Tuning a nanobody against a Megamonas tail fiber protein

The target is a putative tail fiber protein from Megamonas with a gp53-like C-terminal domain, and the sequence here may cover just one domain. The binder is a 120-residue nanobody.

Target sequence: MTSLGSNLGEFSSNNRGYYWKLPNGLIYQWGDYENRGFGHWQRIDFPIEFPNKIISISAISKRNGVGAAGVNYREDFTNSYCYFMPNGEGQSDYSTHFYWSVIGY

Starting nanobody: QVQLQESGGGLVQAGGSLRLSCAASGSISDDAELGWYRQAPGKQRELVAAIHPDDTTDYANSVKGRFTISRDNAANTVYLQMNSLKPEDTAVYYCNVRERISPSSTEDYWGQGTQVTVSS

The predicted pose of the binder on its target:
Amino acid sequence: MTSLGSNLGEFSSNNRGYYWKLPNGLIYQWGDYENRGFGHWQRIDFPIEFPNKIISISAISKRNGVGAAGVNYREDFTNSYCYFMPNGEGQSDYSTHFYWSVIGY
Amino acid sequence: QVQLQESGGGLVQAGGSLRLSCAASGSISDDAELGWYRQAPGKQRELVAAIHPDDTTDYANSVKGRFTISRDNAANTVYLQMNSLKPEDTAVYYCNVRERISPSSTEDYWGQGTQVTVSS
């Protein structure tokens, strides 16, 4: 069991990533995912299901020092998973990880 | 450790069908992502189809409506039904199992590949 203390809620993890259930009811979930290859959506299954809804979805490619690369999301996400597509202008030949985070309740 | 063996490839005329199989030896995690990738000469390996632990499936746009991924957990086998084949589907097809090991790491297992050739 990993905990930040009773005043700060519950911090824990599983094979899918990390989550932090705050005392106010917010849930933060995040992780690091290895890109499966270019040109297709990367599915991220959340460590736990959000009971109500997601209010923020974000990701950033783990790239060092070269041109801008965005990460797109797909609108058919659920309380249990979402999709990302890391993009890079002219960057079809290298593999990276991306960090992802979601906030909800 | 997981070892993967593909079968079912071969030569087929355009418009034809093939069914690829991937037999796994060893234990596959309940949380694993199963997939088929392909690589044509001079191109990068690309995802063709994936099946997730909840049996949700994803497909490359180029194969949607023509290819179907499925699995038989009792047989420890993953399938790719390929219908309405086109010459551009010609490639070596690889089976993949991706297991999550920790919040920041995964492990990939790959088969040796099976050749699919679609003649015009």

Residues are numbered sequentially along each chain, not by an antibody scheme. All structures and binding effects here come from evaluating computer-generated interfaces, and none has been measured.

The starting design sets acidic side chains against four target arginines. In CDR1, Asp31 pairs with target Arg16 and Glu33 with target Arg36. In CDR2, Asp54 pairs with target Arg43 and Asp58 with target Arg74. CDR3 runs along the neighboring surface: Arg98 hydrogen-bonds to the backbone of target Glu34, Arg100 lies against target Asn15 and Arg16, and Pro103 rests on target Gly17 and Tyr18. From the framework, Leu47 meets target His40.

1. Thr56Arg/Asp58Phe is far less likely to bind than the starting design, by the model, and has no reliable pose. In CDR2, Thr56 only grazed the target, while Asp58 formed a salt bridge with target Arg74 and a hydrogen bond with target Tyr83. Removing an acid and adding a positive charge near target Arg43 and Arg74 probably suits this basic patch poorly.

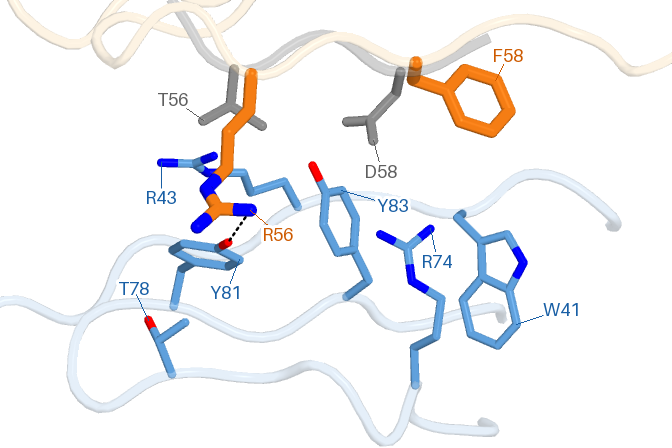
Thr56Arg/Asp58Phe near target Arg43, Arg74 and Tyr83, with old side chains gray, new ones orange and target residues blue. In every panel, a dashed line is a polar contact in that particular model; the text goes by what most predictions agree on, which may be fewer bonds.

2. Arg100Phe is expected to be a stronger binder and becomes the best design so far. Phenylalanine keeps this CDR3 position's backbone hydrogen bond to target Asn15 and its packing on Asn15 and Arg16, and also reaches target Tyr33. The likely benefit is an aromatic contact in place of a positive charge beside a target arginine. Elsewhere, Thr56 gains a hydrogen bond to target Arg43 and Asp58 loses its salt bridge.

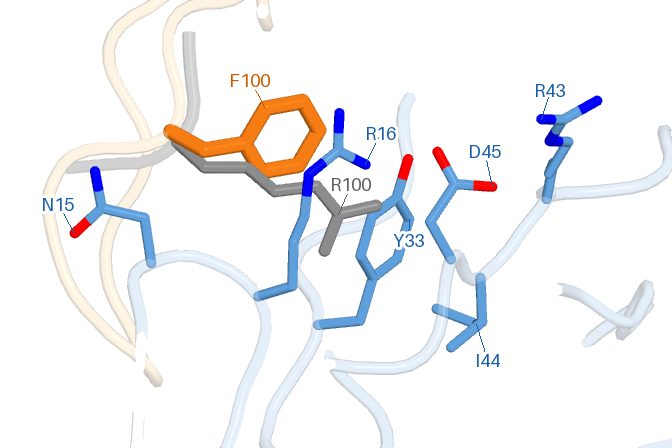
Arg100Phe beside target Asn15, Arg16 and Tyr33.

3. Asp54Tyr/Asp58Arg/Asn96Ile/Asp108Ser scores far below the best design so far, and the model cannot place it with confidence. The mutations remove Asp54's salt bridge to target Arg43, Asp58's side chain at target Tyr83 and Asn96's hydrogen bond to target Arg36. Any relief from taking Asp108's charge away from target Glu34 seems outweighed, though no single culprit can be identified.

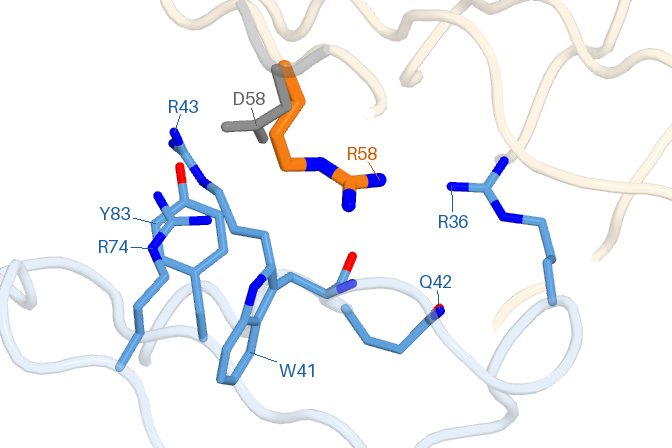
Asp58Arg laid onto the earlier design's pose, near target Trp41, Arg43, Arg74 and Tyr83.

4. Pro53Leu/Arg98Asp/Ser102Leu/Ser104Gly is expected to be a much weaker binder, with no dependable pose. Three of the replaced residues made only glancing contact, but Arg98 hydrogen-bonded to target Tyr33 and the Glu34 backbone and lay against target Arg36. An acid might seem a better neighbor for that arginine, yet aspartate is probably too short to do the same work and cannot donate those bonds.

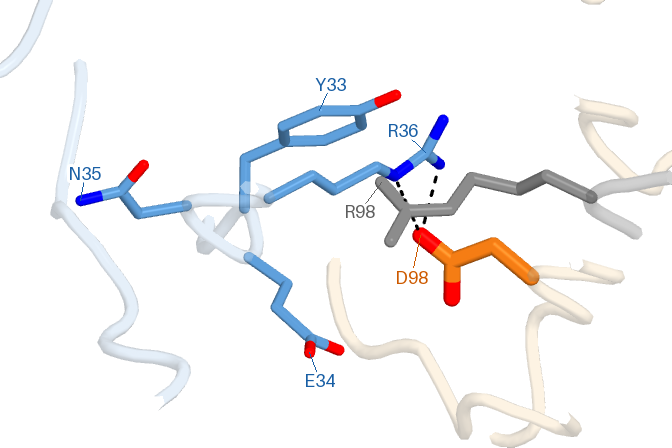
Arg98Asp near target Tyr33, Glu34 and Arg36.

5. With Arg98Pro/Ser102Gly, the model finds binding far less likely and settles on no clear pose. Ser102 only brushed target Asn14 and Asn15, so suspicion falls on position 98. Proline cannot supply arginine's hydrogen bonds and may also distort the base of CDR3.

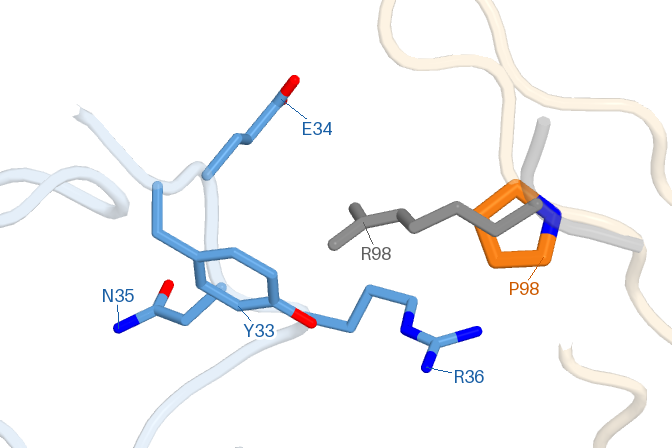
Arg98Pro laid onto the earlier design's pose, beside target Tyr33, Glu34 and Arg36.

6. Arg98Lys/Ser104Gly scores below the best design so far. Lysine keeps the positive charge near target Arg36 but loses the packing there and the hydrogen bonds to target Tyr33 and Glu34. Binder Tyr37 and Asn96 also lose their contacts with that arginine, while position 104 stays marginal. This suggests that Arg98 contributes through its flat, hydrogen-bonding guanidinium group more than its charge.

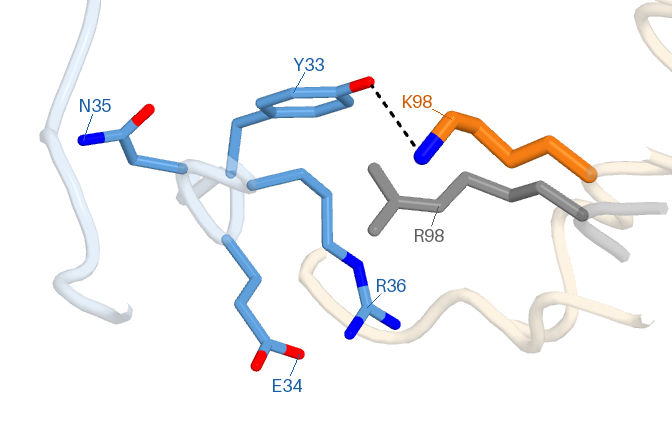
Arg98Lys beside target Tyr33, Glu34 and Arg36.

7. Thr56Tyr/Ser102Gly is more likely to bind, by the model, and both mutations are carried forward. Threonine offered one hydrogen bond to target Arg43, whereas tyrosine packs against target Trp41, Arg74 and Tyr83 and hydrogen-bonds to Arg74. A ring with a polar tip plausibly suits that mixed surface. Gly102 adds a backbone hydrogen bond to target Asn15, so the credit may be shared. The pose shifts too, moving Asp58 from target Tyr83 to His40.

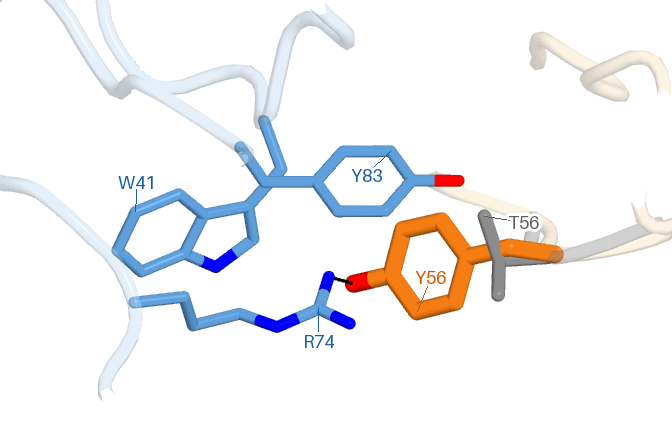
Thr56Tyr among target Trp41, Arg74 and Tyr83, with the old binder laid onto the new pose.

8. Asn96His scores about level with the best design so far and is not kept. At the base of CDR3, histidine makes a hydrogen bond to target Arg36 just as asparagine did. Other contacts trade off, with Glu33 replacing Asp31 as the partner of target Arg16. Either polar side chain appears to serve.

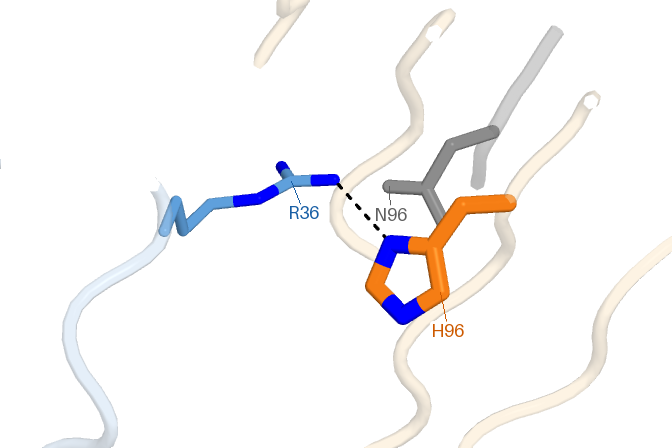
Asn96His next to target Arg36.

9. Leu34Trp/His52Glu/Tyr56Gln/Asp58Gln is expected to be a weaker binder. Gln56 hydrogen-bonds to target Tyr81 and Tyr83 but gives up the tyrosine's broad packing. Glu52 keeps contact with target Arg43 and loses Tyr83. Gln58 retains only a bond to the target Trp41 backbone, and Trp34 adds nothing obvious. The loss of packing across CDR2 is a likely cause.

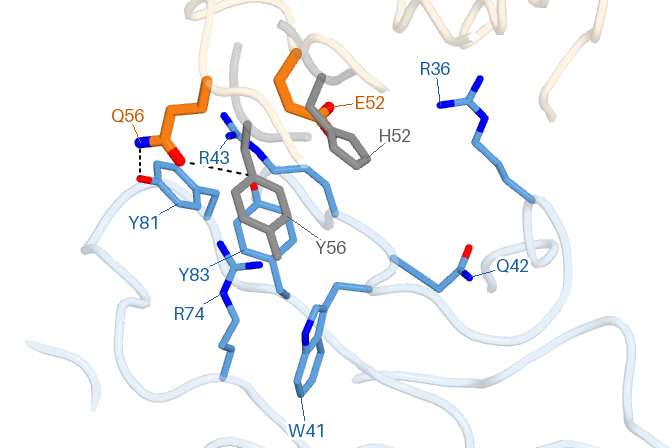
Tyr56Gln and His52Glu near target Trp41, Arg43, Tyr81 and Tyr83.

10. Gly35Asn/Phe100Ser/Gly102Arg/Asp108Asn scores far below the best design so far and yields no trustworthy pose. Serine removes the ring that lay on target Asn15 and Tyr33, and arginine adds bulk where Gly102's backbone bonded to Asn15. Either could unsettle CDR3, though their effects cannot be separated from those of the other two mutations.

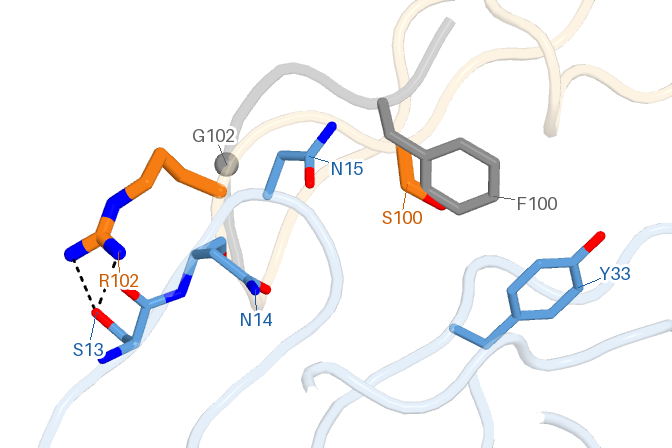
Phe100Ser and Gly102Arg near target Asn14, Asn15 and Tyr33.

11. Pro103Gln, by the model, is far less likely to bind. Proline sat against target Ser13, Gly17 and Tyr18. Glutamine keeps the Tyr18 contact and hydrogen-bonds to target Ser13 and, backbone to backbone, to Asn14, while Leu47 and Asp58 each lose a hydrogen bond elsewhere. The contacts alone do not explain so large a drop, but proline's compact ring may both fit this spot and hold the loop in shape.

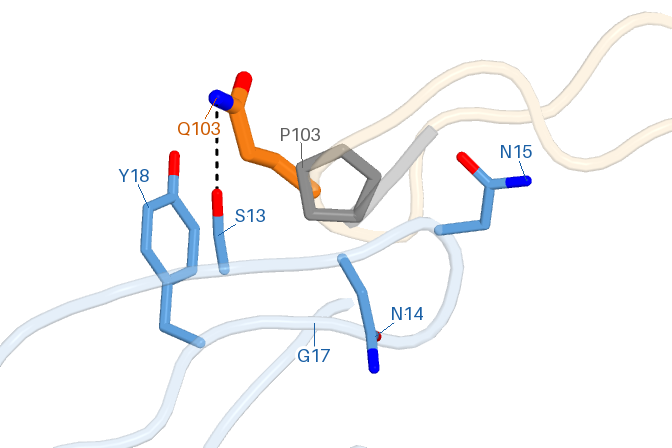
Pro103Gln beside target Ser13, Asn14, Gly17 and Tyr18.

12. Thr57Ala/Ser104Leu is expected to bind about as well as the best design so far, which stays in place. Position 57 has no lasting target contact either way. In CDR3, leucine packs on target Tyr18, Gly31 and Asp32, where serine made only light contact. Losses elsewhere, including Leu47's backbone hydrogen bond to target His40, may offset that gain.

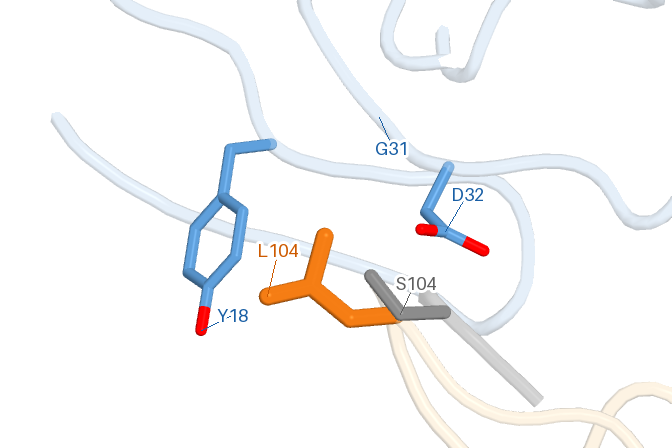
Ser104Leu against target Tyr18, Gly31 and Asp32.

13. Pro103Leu scores below the best design so far. Leucine keeps the contact with target Tyr18 and gains a backbone bond to target Asn14, but leaves Ser13 and Gly17. Phe100 also loses its backbone bond to target Asn15. Since both a polar and a greasy replacement fall short, proline's shape and rigidity seem to be what matter.

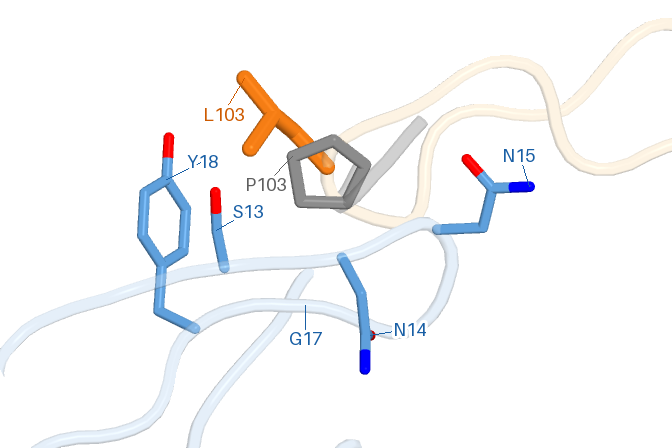
Pro103Leu beside target Ser13, Asn14, Gly17 and Tyr18.

14. His52Val/Asp55Gly/Thr57Ala/Ser104Leu is expected to be a stronger binder and becomes the best design so far. Val52 stays against target Arg43 but drops Tyr83, positions 55 and 57 make no regular contact, and Leu104 again covers target Tyr18, Gly31 and Asp32. Glu33 takes over target Arg16 from Asp31 and engages target Tyr33. Because Thr57Ala/Ser104Leu alone was neutral, the gain seems to need Val52, Gly55 or both. The contacts do not show why, though glycine may ease the CDR2 turn.

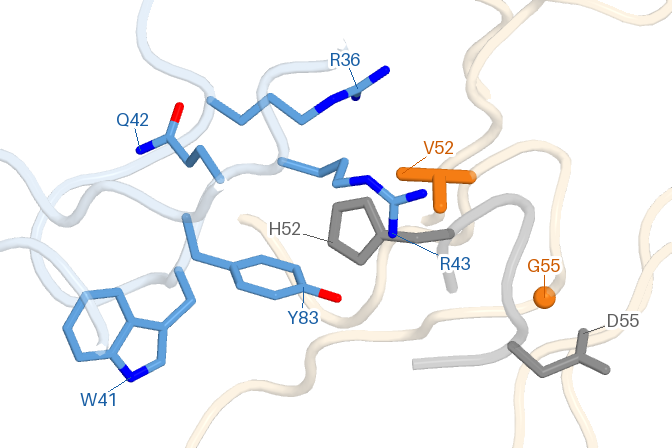
His52Val and Asp55Gly near target Trp41, Arg43 and Tyr83.

15. For Gly102Phe/Pro103Ser, the model makes binding less likely. Phe102 merely skims target Asn15, and Ser103 gives up proline's packing on target Ser13, Gly17 and Tyr18 for a faint touch on Asn14. Leu104 also slips off target Asp32. The result fits the earlier losses at position 103, although the phenylalanine may contribute.

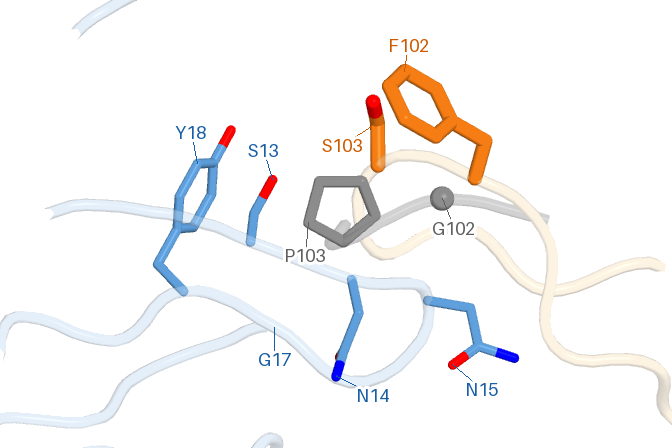
Pro103Ser and Gly102Phe near target Ser13, Asn15, Gly17 and Tyr18.

16. Tyr56Asp/Arg98Lys/Glu99Gln/Phe100Arg scores far below the best design so far, and its pose is uncertain. Glu99 had no stable contact, but the other three residues were well engaged: Tyr56 with target Arg74 and Tyr83, Arg98 with target Tyr33, Glu34 and Arg36, and Phe100 with target Asn15, Arg16 and Tyr33. Disturbing all three probably costs more than a new acid near target Arg74 could repay.

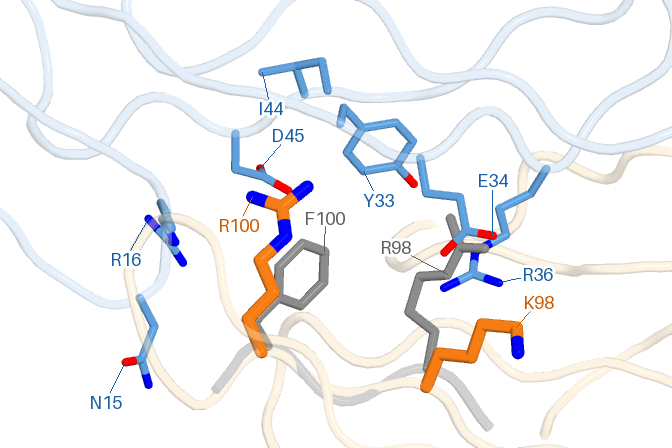
Phe100Arg and Arg98Lys near target Arg16, Tyr33, Glu34 and Arg36.

17. Leu34Ala/Pro53Phe is about as likely to bind as the best design so far, by the model, and is not carried forward. Position 34 in CDR1 remains at the fringe of target Arg36. In CDR2, Phe53 packs on target Asp45, whereas proline only grazed target Arg16. A nonpolar ring against an acid may simply offer little.

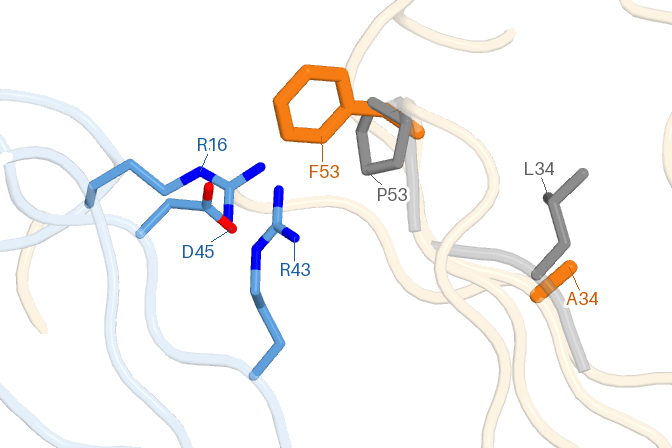
Pro53Phe and Leu34Ala, with target Arg16, Arg43 and Asp45.

18. Phe100Gly/Gly102Gln is expected to be a much weaker binder, and no convincing pose emerges. Gly102 was only in light contact with target Asn14 and Asn15, while Phe100 lay across target Asn15, Arg16 and Tyr33. Removing that ring probably leaves a gap and loosens the loop, though the glutamine may share the blame.

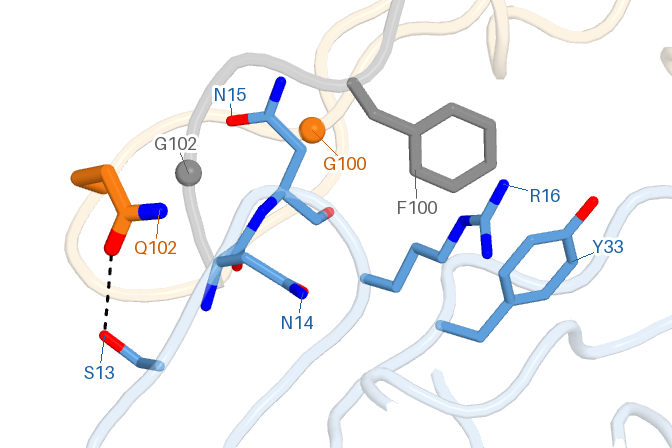
Phe100Gly and Gly102Gln near target Asn14, Asn15, Arg16 and Tyr33.

The best design overall is mutant 14, which carries His52Val/Asp55Gly/Thr56Tyr/Thr57Ala/Arg100Phe/Ser102Gly/Ser104Leu. It scores far above the starting design, and its interface is predicted with confidence.

Final nanobody: QVQLQESGGGLVQAGGSLRLSCAASGSISDDAELGWYRQAPGKQRELVAAIVPDGYADYANSVKGRFTISRDNAANTVYLQMNSLKPEDTAVYYCNVREFIGPLSTEDYWGQGTQVTVSS

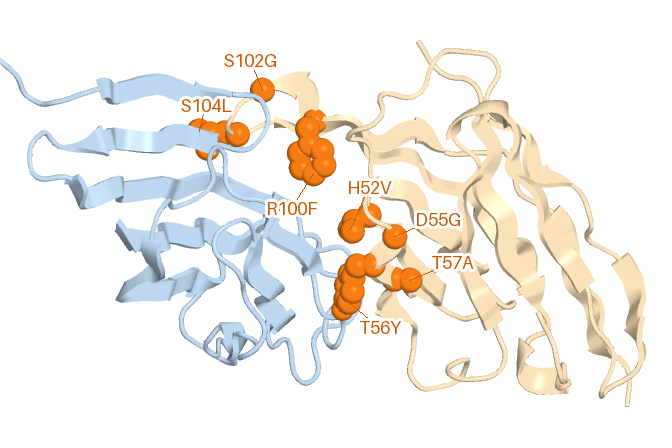
The whole final complex, with the target pale blue, the binder pale orange and the side chains that differ from the start as orange spheres.

For this target, the predictions favor aromatic contacts set among acids that meet its arginines. In CDR3, they favor phenylalanine at 100 against target Asn15, Arg16 and Tyr33, and proline at 103 against target Ser13, Gly17 and Tyr18. These two have the clearest support, because each position was changed on its own. Arginine at 98 also appears important for its hydrogen bonds to target Tyr33 and Glu34, despite the like charge of target Arg36. In CDR2, tyrosine at 56 suits target Arg74 and Tyr83, though it arrived together with Gly102.

Around these, the modelled interface uses Glu33 to pair with target Arg16 and Arg36, Asp54 to pair with target Arg43, and Asp58 to hydrogen-bond with target His40 and Trp41. Position 96 accepts asparagine or histidine as a partner for target Arg36, and framework residues Tyr37, Gln44 and Leu47 extend the contact to target Arg36, Asp93 and His40, respectively. Val52, Gly55, Ala57 and Leu104 are favored as a set, with no individual benefit established.

The predictions argue against replacing Pro103 or Arg98, shrinking Phe100, or trading Tyr56 for a smaller polar side chain. Mutants that put arginine into CDR2, facing the target's own arginines, or large side chains at 102 also fare poorly, although those mutations always came with others.